The starting design was a nanobody set against a mostly helical face of a response regulatory domain-containing protein from Alphaproteobacteria. Everything said here about structures and binding was predicted by computation, and none of it was measured in an experiment.

Target: MPTEKRALVLIVEDEALVRMHGCAVLEGAGFGVLEAGSADEAVGILEQHGDIRLLFSDVDLPGGMTGIELAALVHKRWPGIGLLLTSGHQRPQAADLPDDGLFLRKPWKERDVVDRLRAILDRR

Starting nanobody: QVQLQESGGGLVQAGGSLRLSCAASGTTSSIISMGWYRQAPGKEREFVATILKYGRIKYADSVKGRFTISRDNAKNTVYLQMNSLKPEDTAVYYCAVEDLRNPRPGRGFDYWGQGTQVTVSS

Predicted structure:
């Protein structure tokens, strides 16, 4: 059993290459990573894994539930999970984010993602 | 600001079927989840089934294979098809919705219907 408390991040991104890149970045930074291609898949993973510490999600998810709606649902159902959202569009309004959710505009730099997730984790 | 109206309850023999409906009205745009709970006399309210706006479904183990939840998003209506009913399914069935505009973190549904009685005779 590992003695390091590797934080488990769920990445939610519909574009497979972007998702694979995000996974590689986070794994290289020492996170455990689960991945979802949709908000619906993400909810399923969250229901089955009680040890997820962080959500890193695209706002611009196709097929219904947006990343903003996903973040709101996660905050309501699993308030211990830290949230980082990303989008290629305008920054969401502060009222659309849960209290301590953070945002990164696309294209994001790898170091910025890692630093933001670590900062979120340190505050929780 | 969300009002829920259940219908479809009644008396049925064991082995029979009923279909419950619940229509949501009012400020419904942020409803993300609709579902059913039930409460038998002298027991705590228990989970039966939920369905997310986008189709993800969860059932209590006691009803899997017998009950089917479905949702019409255009009508903000959730249905519960109850087949192979047993006397232990006898309860008041409550419709419930989860609204993302409610900022209270934690488990629970934000709005509840008045309930509809389901009675299954042996």
């Amino acid at each position: 059993m590992p003695t390091e408390k590797r934080a488990l991040v769920l990445i939610v991104e519909d574009e497979a290459l972007v998702r694979m890149h995000g996974c590689a970045v986070l794994e290289g930074a020492g996170f455990g990573v689960l991945e979802a291609g949709s908000a619906d898949e993400a909810v399923g993973i969250l229901e089955q894994h009680g040890d997820i510490r962080l959500l890193f999600s695209d706002v611009d998810l196709p097929g219904g539930m947006t990343g903003i709606e996903l973040a709101a649902l996660v905050h309501k159902r699993w308030p211990g999970i830290g949230l980082l959202l990303t989008s290629g569009h305008q920054r969401p309004q502060a009222a659309d984010l849960p209290d301590d959710g953070l945002f990164l505009r696309k294209p994001w730099k790898e170091r910025d993602v890692v630093d933001r997730l670590r900062a979120i984790l340190d505050r929780r | 600001q969300v009002q829920l109206q259940e219908s479809g309850g009644g008396l049925v023999q064991a082995g029979g079927s009923l279909r419950l409906s619940c229509a949501a009205s009012g400020t419904t745009s942020s409803i993300i989840s609709m579902g059913w709970y039930r409460q038998a006399p002298g027991k705590e309210r228990e989970f039966v089934a939920t369905i997310l706006k986008y189709g993800r479904i969860k059932y209590a183990d006691s009803v899997k294979g017998r009950f089917t939840i479905s949702r019409d998003n255009a009508k903000n209506t959730v249905y519960l098809q109850m087949n192979s009913l047993k006397p232990e399914d006898t309860a008041v069935y409550y419709c419930a919705v989860e609204d993302l505009r409610n900022p209270r973190p934690g488990r629970g549904f934000d709005y509840w219907g008045q309930g509809t009685q389901v009675t299954v005779s042996s």

Residues are numbered sequentially along each chain, not by an antibody scheme. In the nanobody's CDR2, L52, Y54 and R56 lay against the target's V43, G44, G64 and M65, while K53 and R56 formed salt bridges with target E69 and E47. I32 of CDR1 also rested on M65. In CDR3, L100 sat against target E69, A72 and L73, and P105 against P79. Binder E98, G106 and D110 engaged the target's basic pair, K76 and R77. All swaps were in the nanobody, and each variant was compared with the parent sequence, meaning the best design up to that point.

The first variant combined K53R, D99E, L100P and G108E, and predicted binding was greatly reduced. It could not be placed reliably on the target, so its new contacts were unknown. Proline at 100 would shorten the side chain facing target A72 and L73 and constrain the loop, while the added glutamate replaced a flexible glycine. Either could have disturbed CDR3, but no swap was isolated.

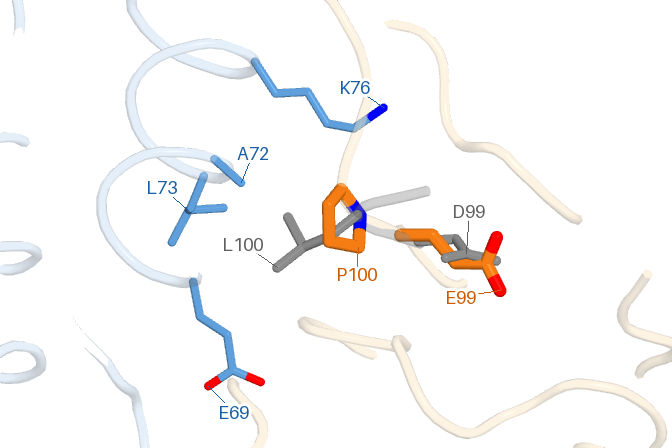
L100P and D99E overlaid on the parent's pose by target E69, A72, L73 and K76, with old side chains gray, new ones orange and target residues blue. Only one of the repeated predictions is pictured each time, with dashes for its possible hydrogen bonds; the description keeps to bonds found in a majority of the models.

With I32L, R56Y, L100F and P103S, predicted binding was sharply reduced, and no dependable complex emerged. Tyrosine could not reproduce the salt bridge from R56 to target E47, and phenylalanine may have been too bulky for the site L100 occupied.

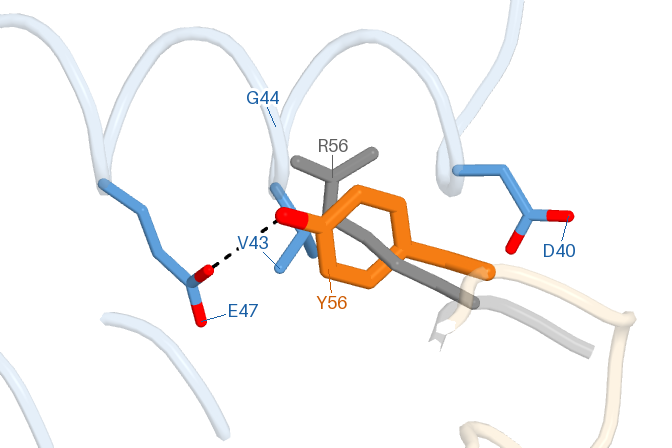
R56Y beside target D40, V43, G44 and E47.

S33T, L52M and K58N together improved predicted binding. Where serine had only grazed target R77, T33 hydrogen-bonded to it. M52 traded leucine's close contact with target V43 for light contact spread over V43, M65, L73 and R77, and N58 just reached E47. Binder R56 gained a salt bridge and a backbone hydrogen bond with target D40, although I32 loosened from M65 and K53 lost its bridge to E69. The new polar contacts plausibly outweighed those losses, and all three swaps entered the parent sequence.

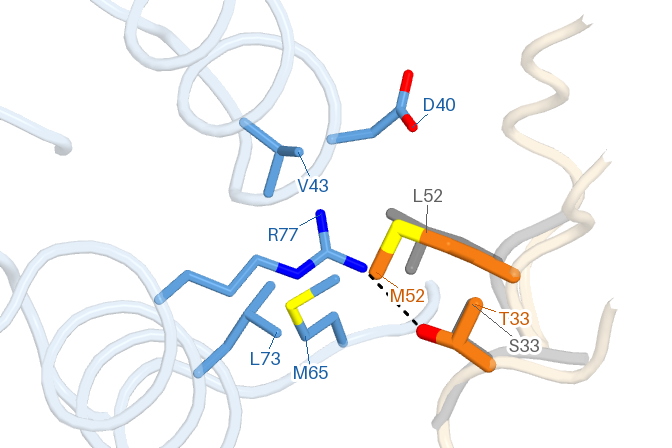
L52M and S33T with target D40, V43, M65, L73 and R77.

P103T left predicted binding essentially unchanged. Proline and threonine each only brushed target H75, suggesting that this position contributed little directly. The parent sequence stayed as it was.

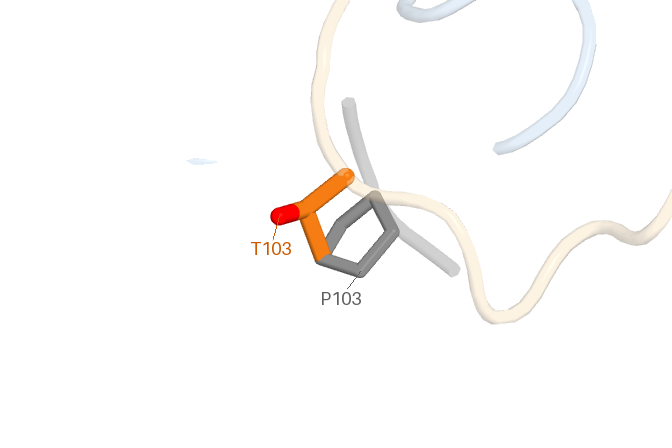
P103T, with no target residue close enough to draw.

The next variant carried I32W, T33Q, P103L and P105S, and its predicted binding was much reduced. Its position on the target was uncertain. It enlarged two CDR1 residues, including the threonine bonded to target R77, and removed the P105 ring that lay against H75 and P79. Crowding or a looser CDR3 could have been responsible.

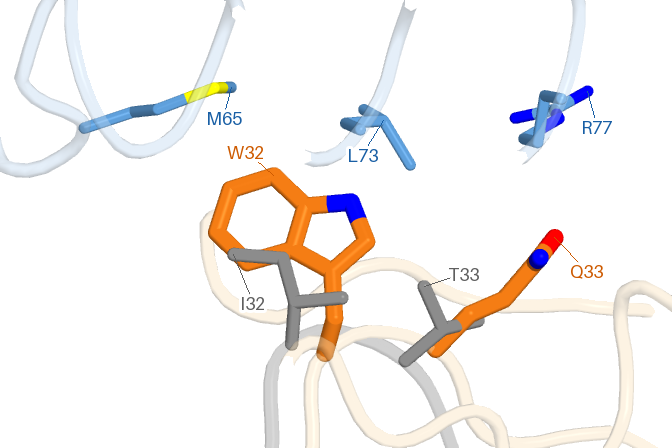
I32W and T33Q near target M65, L73 and R77.

For Y54I alone, predicted binding was about the same. Tyrosine had covered target G64 and M65 and hydrogen-bonded to E69, whereas isoleucine lay against D40 and M65. Binder I32 returned to M65 and K53 to E69, but R56 lost its bond to the D40 backbone. The exchange appeared roughly even, and the swap was not kept.

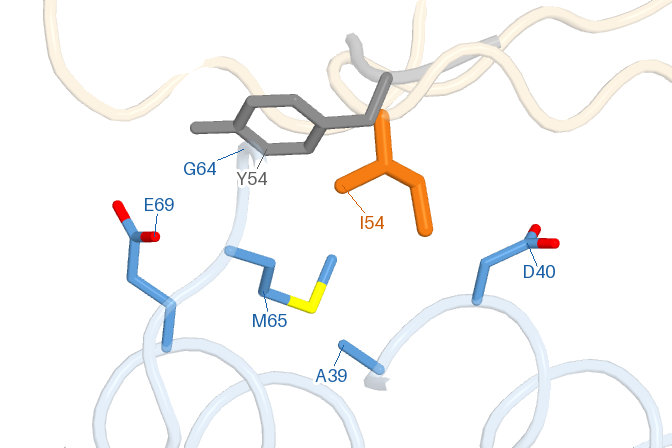
Y54I among target A39, D40, G64, M65 and E69.

L100R, P105L and R107K greatly reduced predicted binding, leaving no trustworthy model of the complex. R107 had made no lasting target contact, so the other two swaps were likelier causes. In particular, arginine at 100 would bring a charge to the nonpolar side chains of target A72 and L73, near the already positive K76.

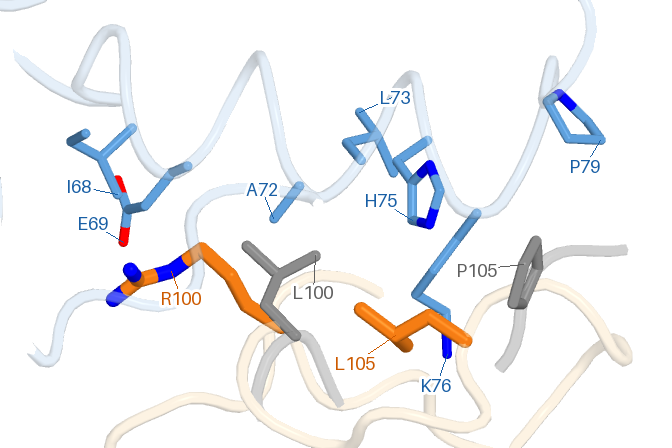
L100R and L105 from the P105L swap, overlaid on the parent's pose near target E69, A72, L73, H75, K76 and P79.

When R56Y, N58K and G108R were made together, predicted binding was reduced. Y56 kept contact with target V43 and hydrogen-bonded to E47, but gave up arginine's salt bridges and its hold on D40. K58 formed its own bridge to E47. R108 made a backbone hydrogen bond to target K76, yet pressed its positive charge close to R77. Binder T33 lost its bond to R77, and G106 its backbone bond to K76. Repulsion and lost anchoring probably outweighed the gains, which included closer packing by M52 and P103.

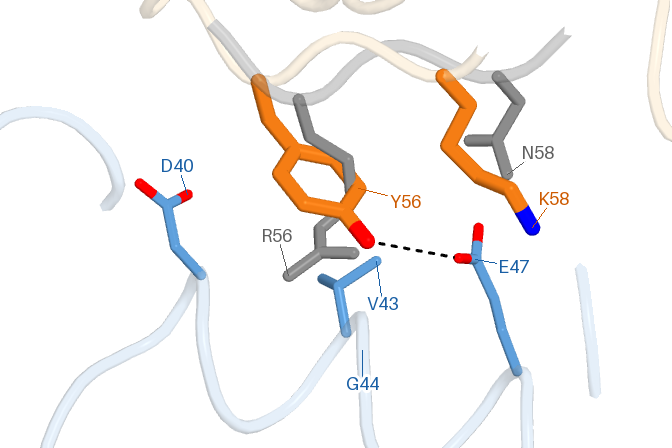
R56Y and N58K facing target D40, V43, G44 and E47.

A variant with L100V, P103R and P105V showed heavily reduced predicted binding and no settled placement. Valine kept position 100 hydrophobic, but may have been too short to span target E69, A72 and L73. Both CDR3 prolines were replaced as well, so a change in loop shape was also possible.

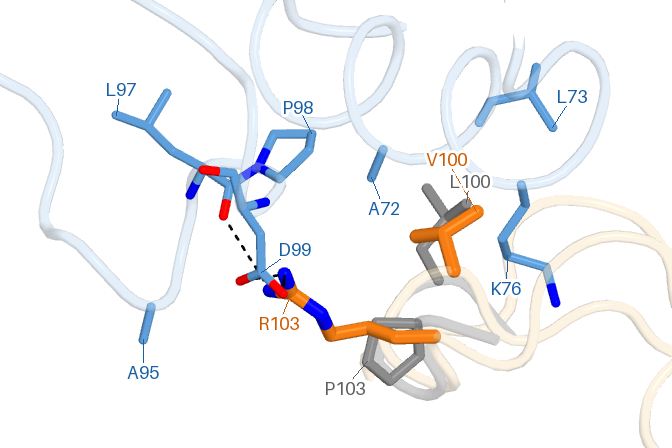
L100V and P103R with target A72, L73, K76, A95, L97, P98 and D99.

After R104H, predicted binding was effectively unchanged. Arginine had only skimmed target K76, and histidine made no persistent contact. Binder P105 slipped off target P79 at no evident cost. The swap was not carried forward.

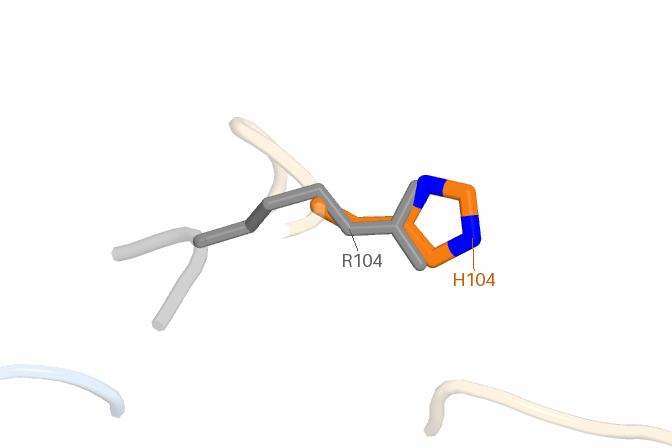
R104H, with no target residue within drawing range.

M52Y, E98W, L100R and P105N reduced predicted binding by a wide margin. No arrangement could be modelled with confidence. Tryptophan removed the acid that had paired with target R77, tyrosine added bulk near V43 and M65, and both L100 and P105 were replaced by polar residues. Their separate effects could not be told apart.

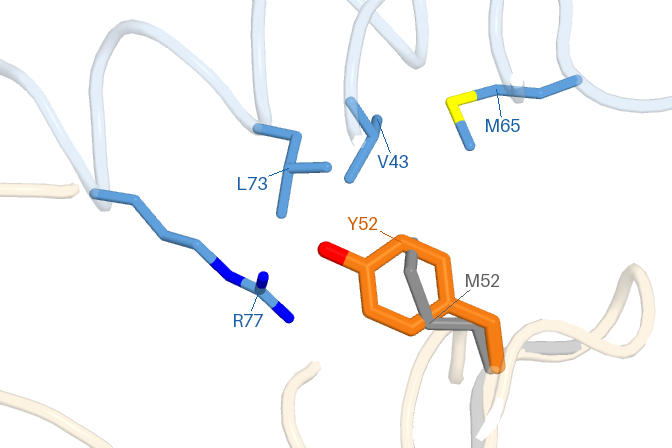
M52Y overlaid on the parent's pose near target V43, M65, L73 and R77.

Predicted binding was improved by the combination of Y54I, N102V, P103T and R104E. I54 again lay against target D40 and M65, and the contacts of binder I32 with M65 and K53 with E69 returned. V102 kept asparagine's backbone hydrogen bond to target K76, while T103 and E104 stayed at the fringe. Since Y54I and P103T had each made no clear difference alone, the benefit may have come from the other swaps or from the combination. An acid at 104 could suit nearby K76 better than arginine did, though no salt bridge appeared. All four joined the parent sequence.

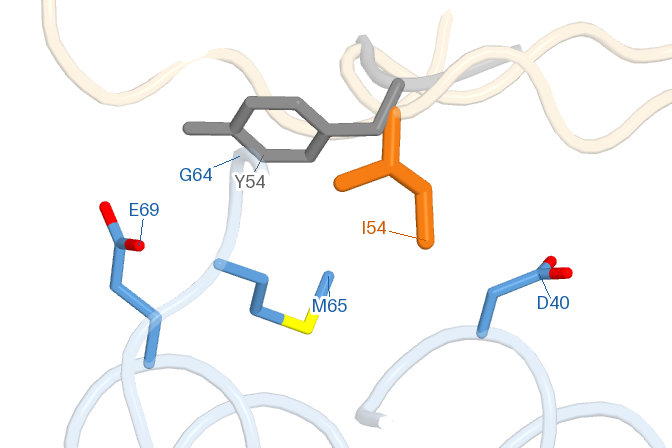
Y54I next to target D40, G64, M65 and E69.

F109M, made on its own, improved predicted binding and was kept. Neither side chain touched the target consistently, so the contacts did not explain the result.

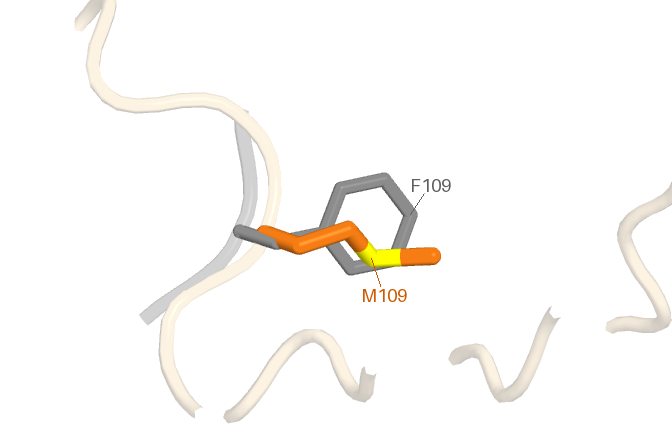
F109M, with no target residue near enough to show.

R56Q left predicted binding greatly reduced. Arginine had bridged target D40 and E47 while lying against V43, and glutamine retained only a hydrogen bond to E47. Binder N58 also lost the hydrogen bond it had by then formed with E47, and P105 came away from target K76. Bonding to just one of the two acids was apparently insufficient.

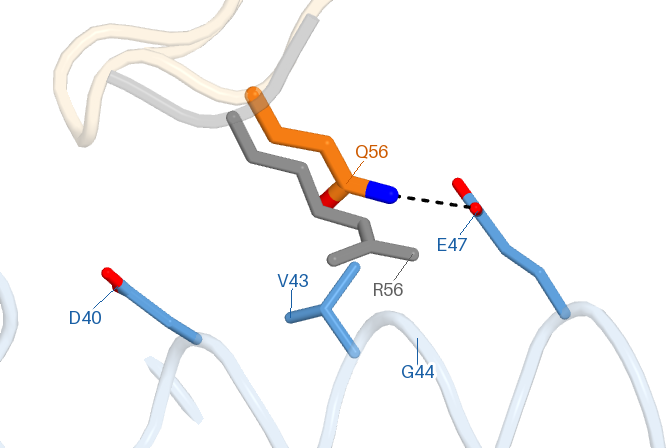
R56Q opposite target D40, V43, G44 and E47.

With R56H, predicted binding was improved. Histidine replaced arginine's salt bridges with hydrogen bonds to both target D40 and E47, and its ring fitted against those residues and V43. Binder I54 also gained contact with target A39. Set beside the glutamine and tyrosine variants, which both lost D40, this suggested that engaging both acids mattered more than a full positive charge. H56 became part of the parent sequence.

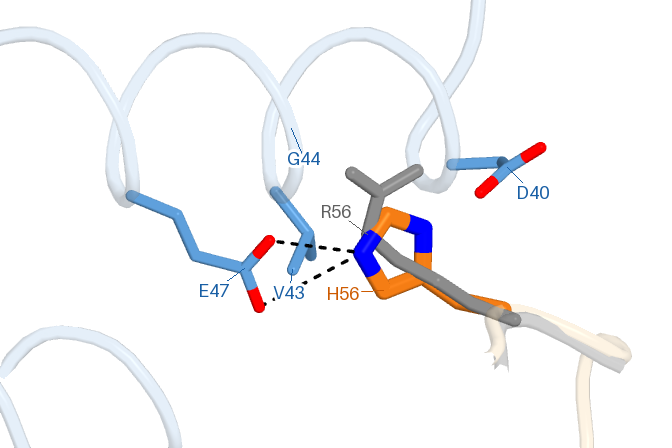
R56H opposite target D40, V43, G44 and E47.

The combination of N58G, D99S, V102L and G106S strongly reduced predicted binding. G58 had no side chain to bond with target E47, while S99, like the aspartate before it, hardly met K76. L102 lay against target A72 and D96 but lost valine's backbone bond to K76, and S106 replaced glycine's backbone-to-backbone bond with a different hydrogen bond to that lysine. Binder E98 and G108 gained bonds to K76, but these seemingly did not compensate for the rearranged loop and the loss at E47.

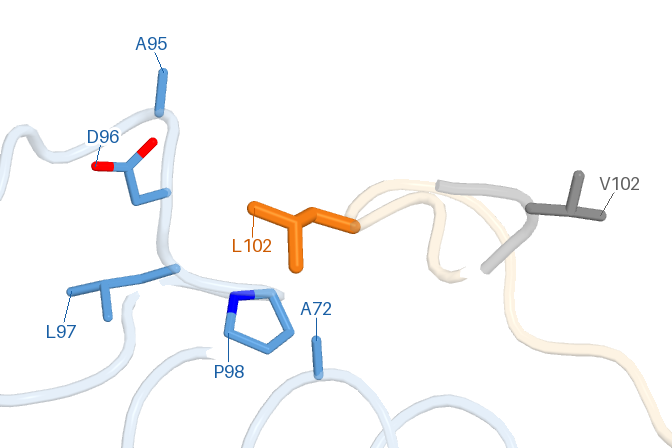
V102L with the parent overlaid on the new pose, near target A72, A95, D96, L97 and P98.

The best design overall was the R56H variant, carrying S33T, L52M, Y54I, R56H, K58N, N102V, P103T, R104E and F109M. Its predicted binding was greatly improved over the start, and its interface was modelled with confidence.

Final nanobody: QVQLQESGGGLVQAGGSLRLSCAASGTTSSIITMGWYRQAPGKEREFVATIMKIGHINYADSVKGRFTISRDNAKNTVYLQMNSLKPEDTAVYYCAVEDLRVTEPGRGMDYWGQGTQVTVSS

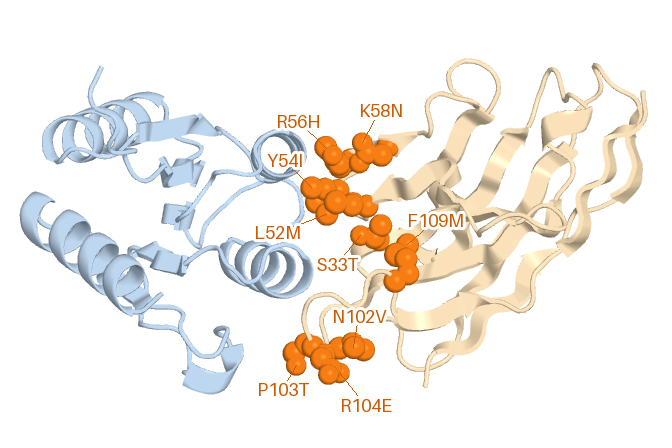
The final complex, with the target pale blue, the nanobody pale orange and side chains that differ from the start as orange spheres.

For this target, the predictions favored a binder residue at 56 that reached both D40 and E47 while covering V43. Histidine did best, arginine also served, and glutamine fell well short. Around it they favored hydrophobic side chains at binder 32, 52 and 54 over target V43 and M65, with N58 bonding to E47 and K53 pairing with E69. At target K76 and R77, they favored the small hydrogen-bonding T33, the acidic E98 and D110, and backbone bonds from binder 102 and G106. Binder 103 and 104 tolerated some change, and methionine was preferred at 109 for unclear reasons.

The predictions also favored keeping binder L100 against target A72 and L73, and P105 near K76 and P79. Every variant that changed either lost its reliable placement, although neither was swapped alone. The other changes to avoid, also inferred from combined swaps, were extra positive charge beside target R77 and disruption of the CDR3 backbone along K76.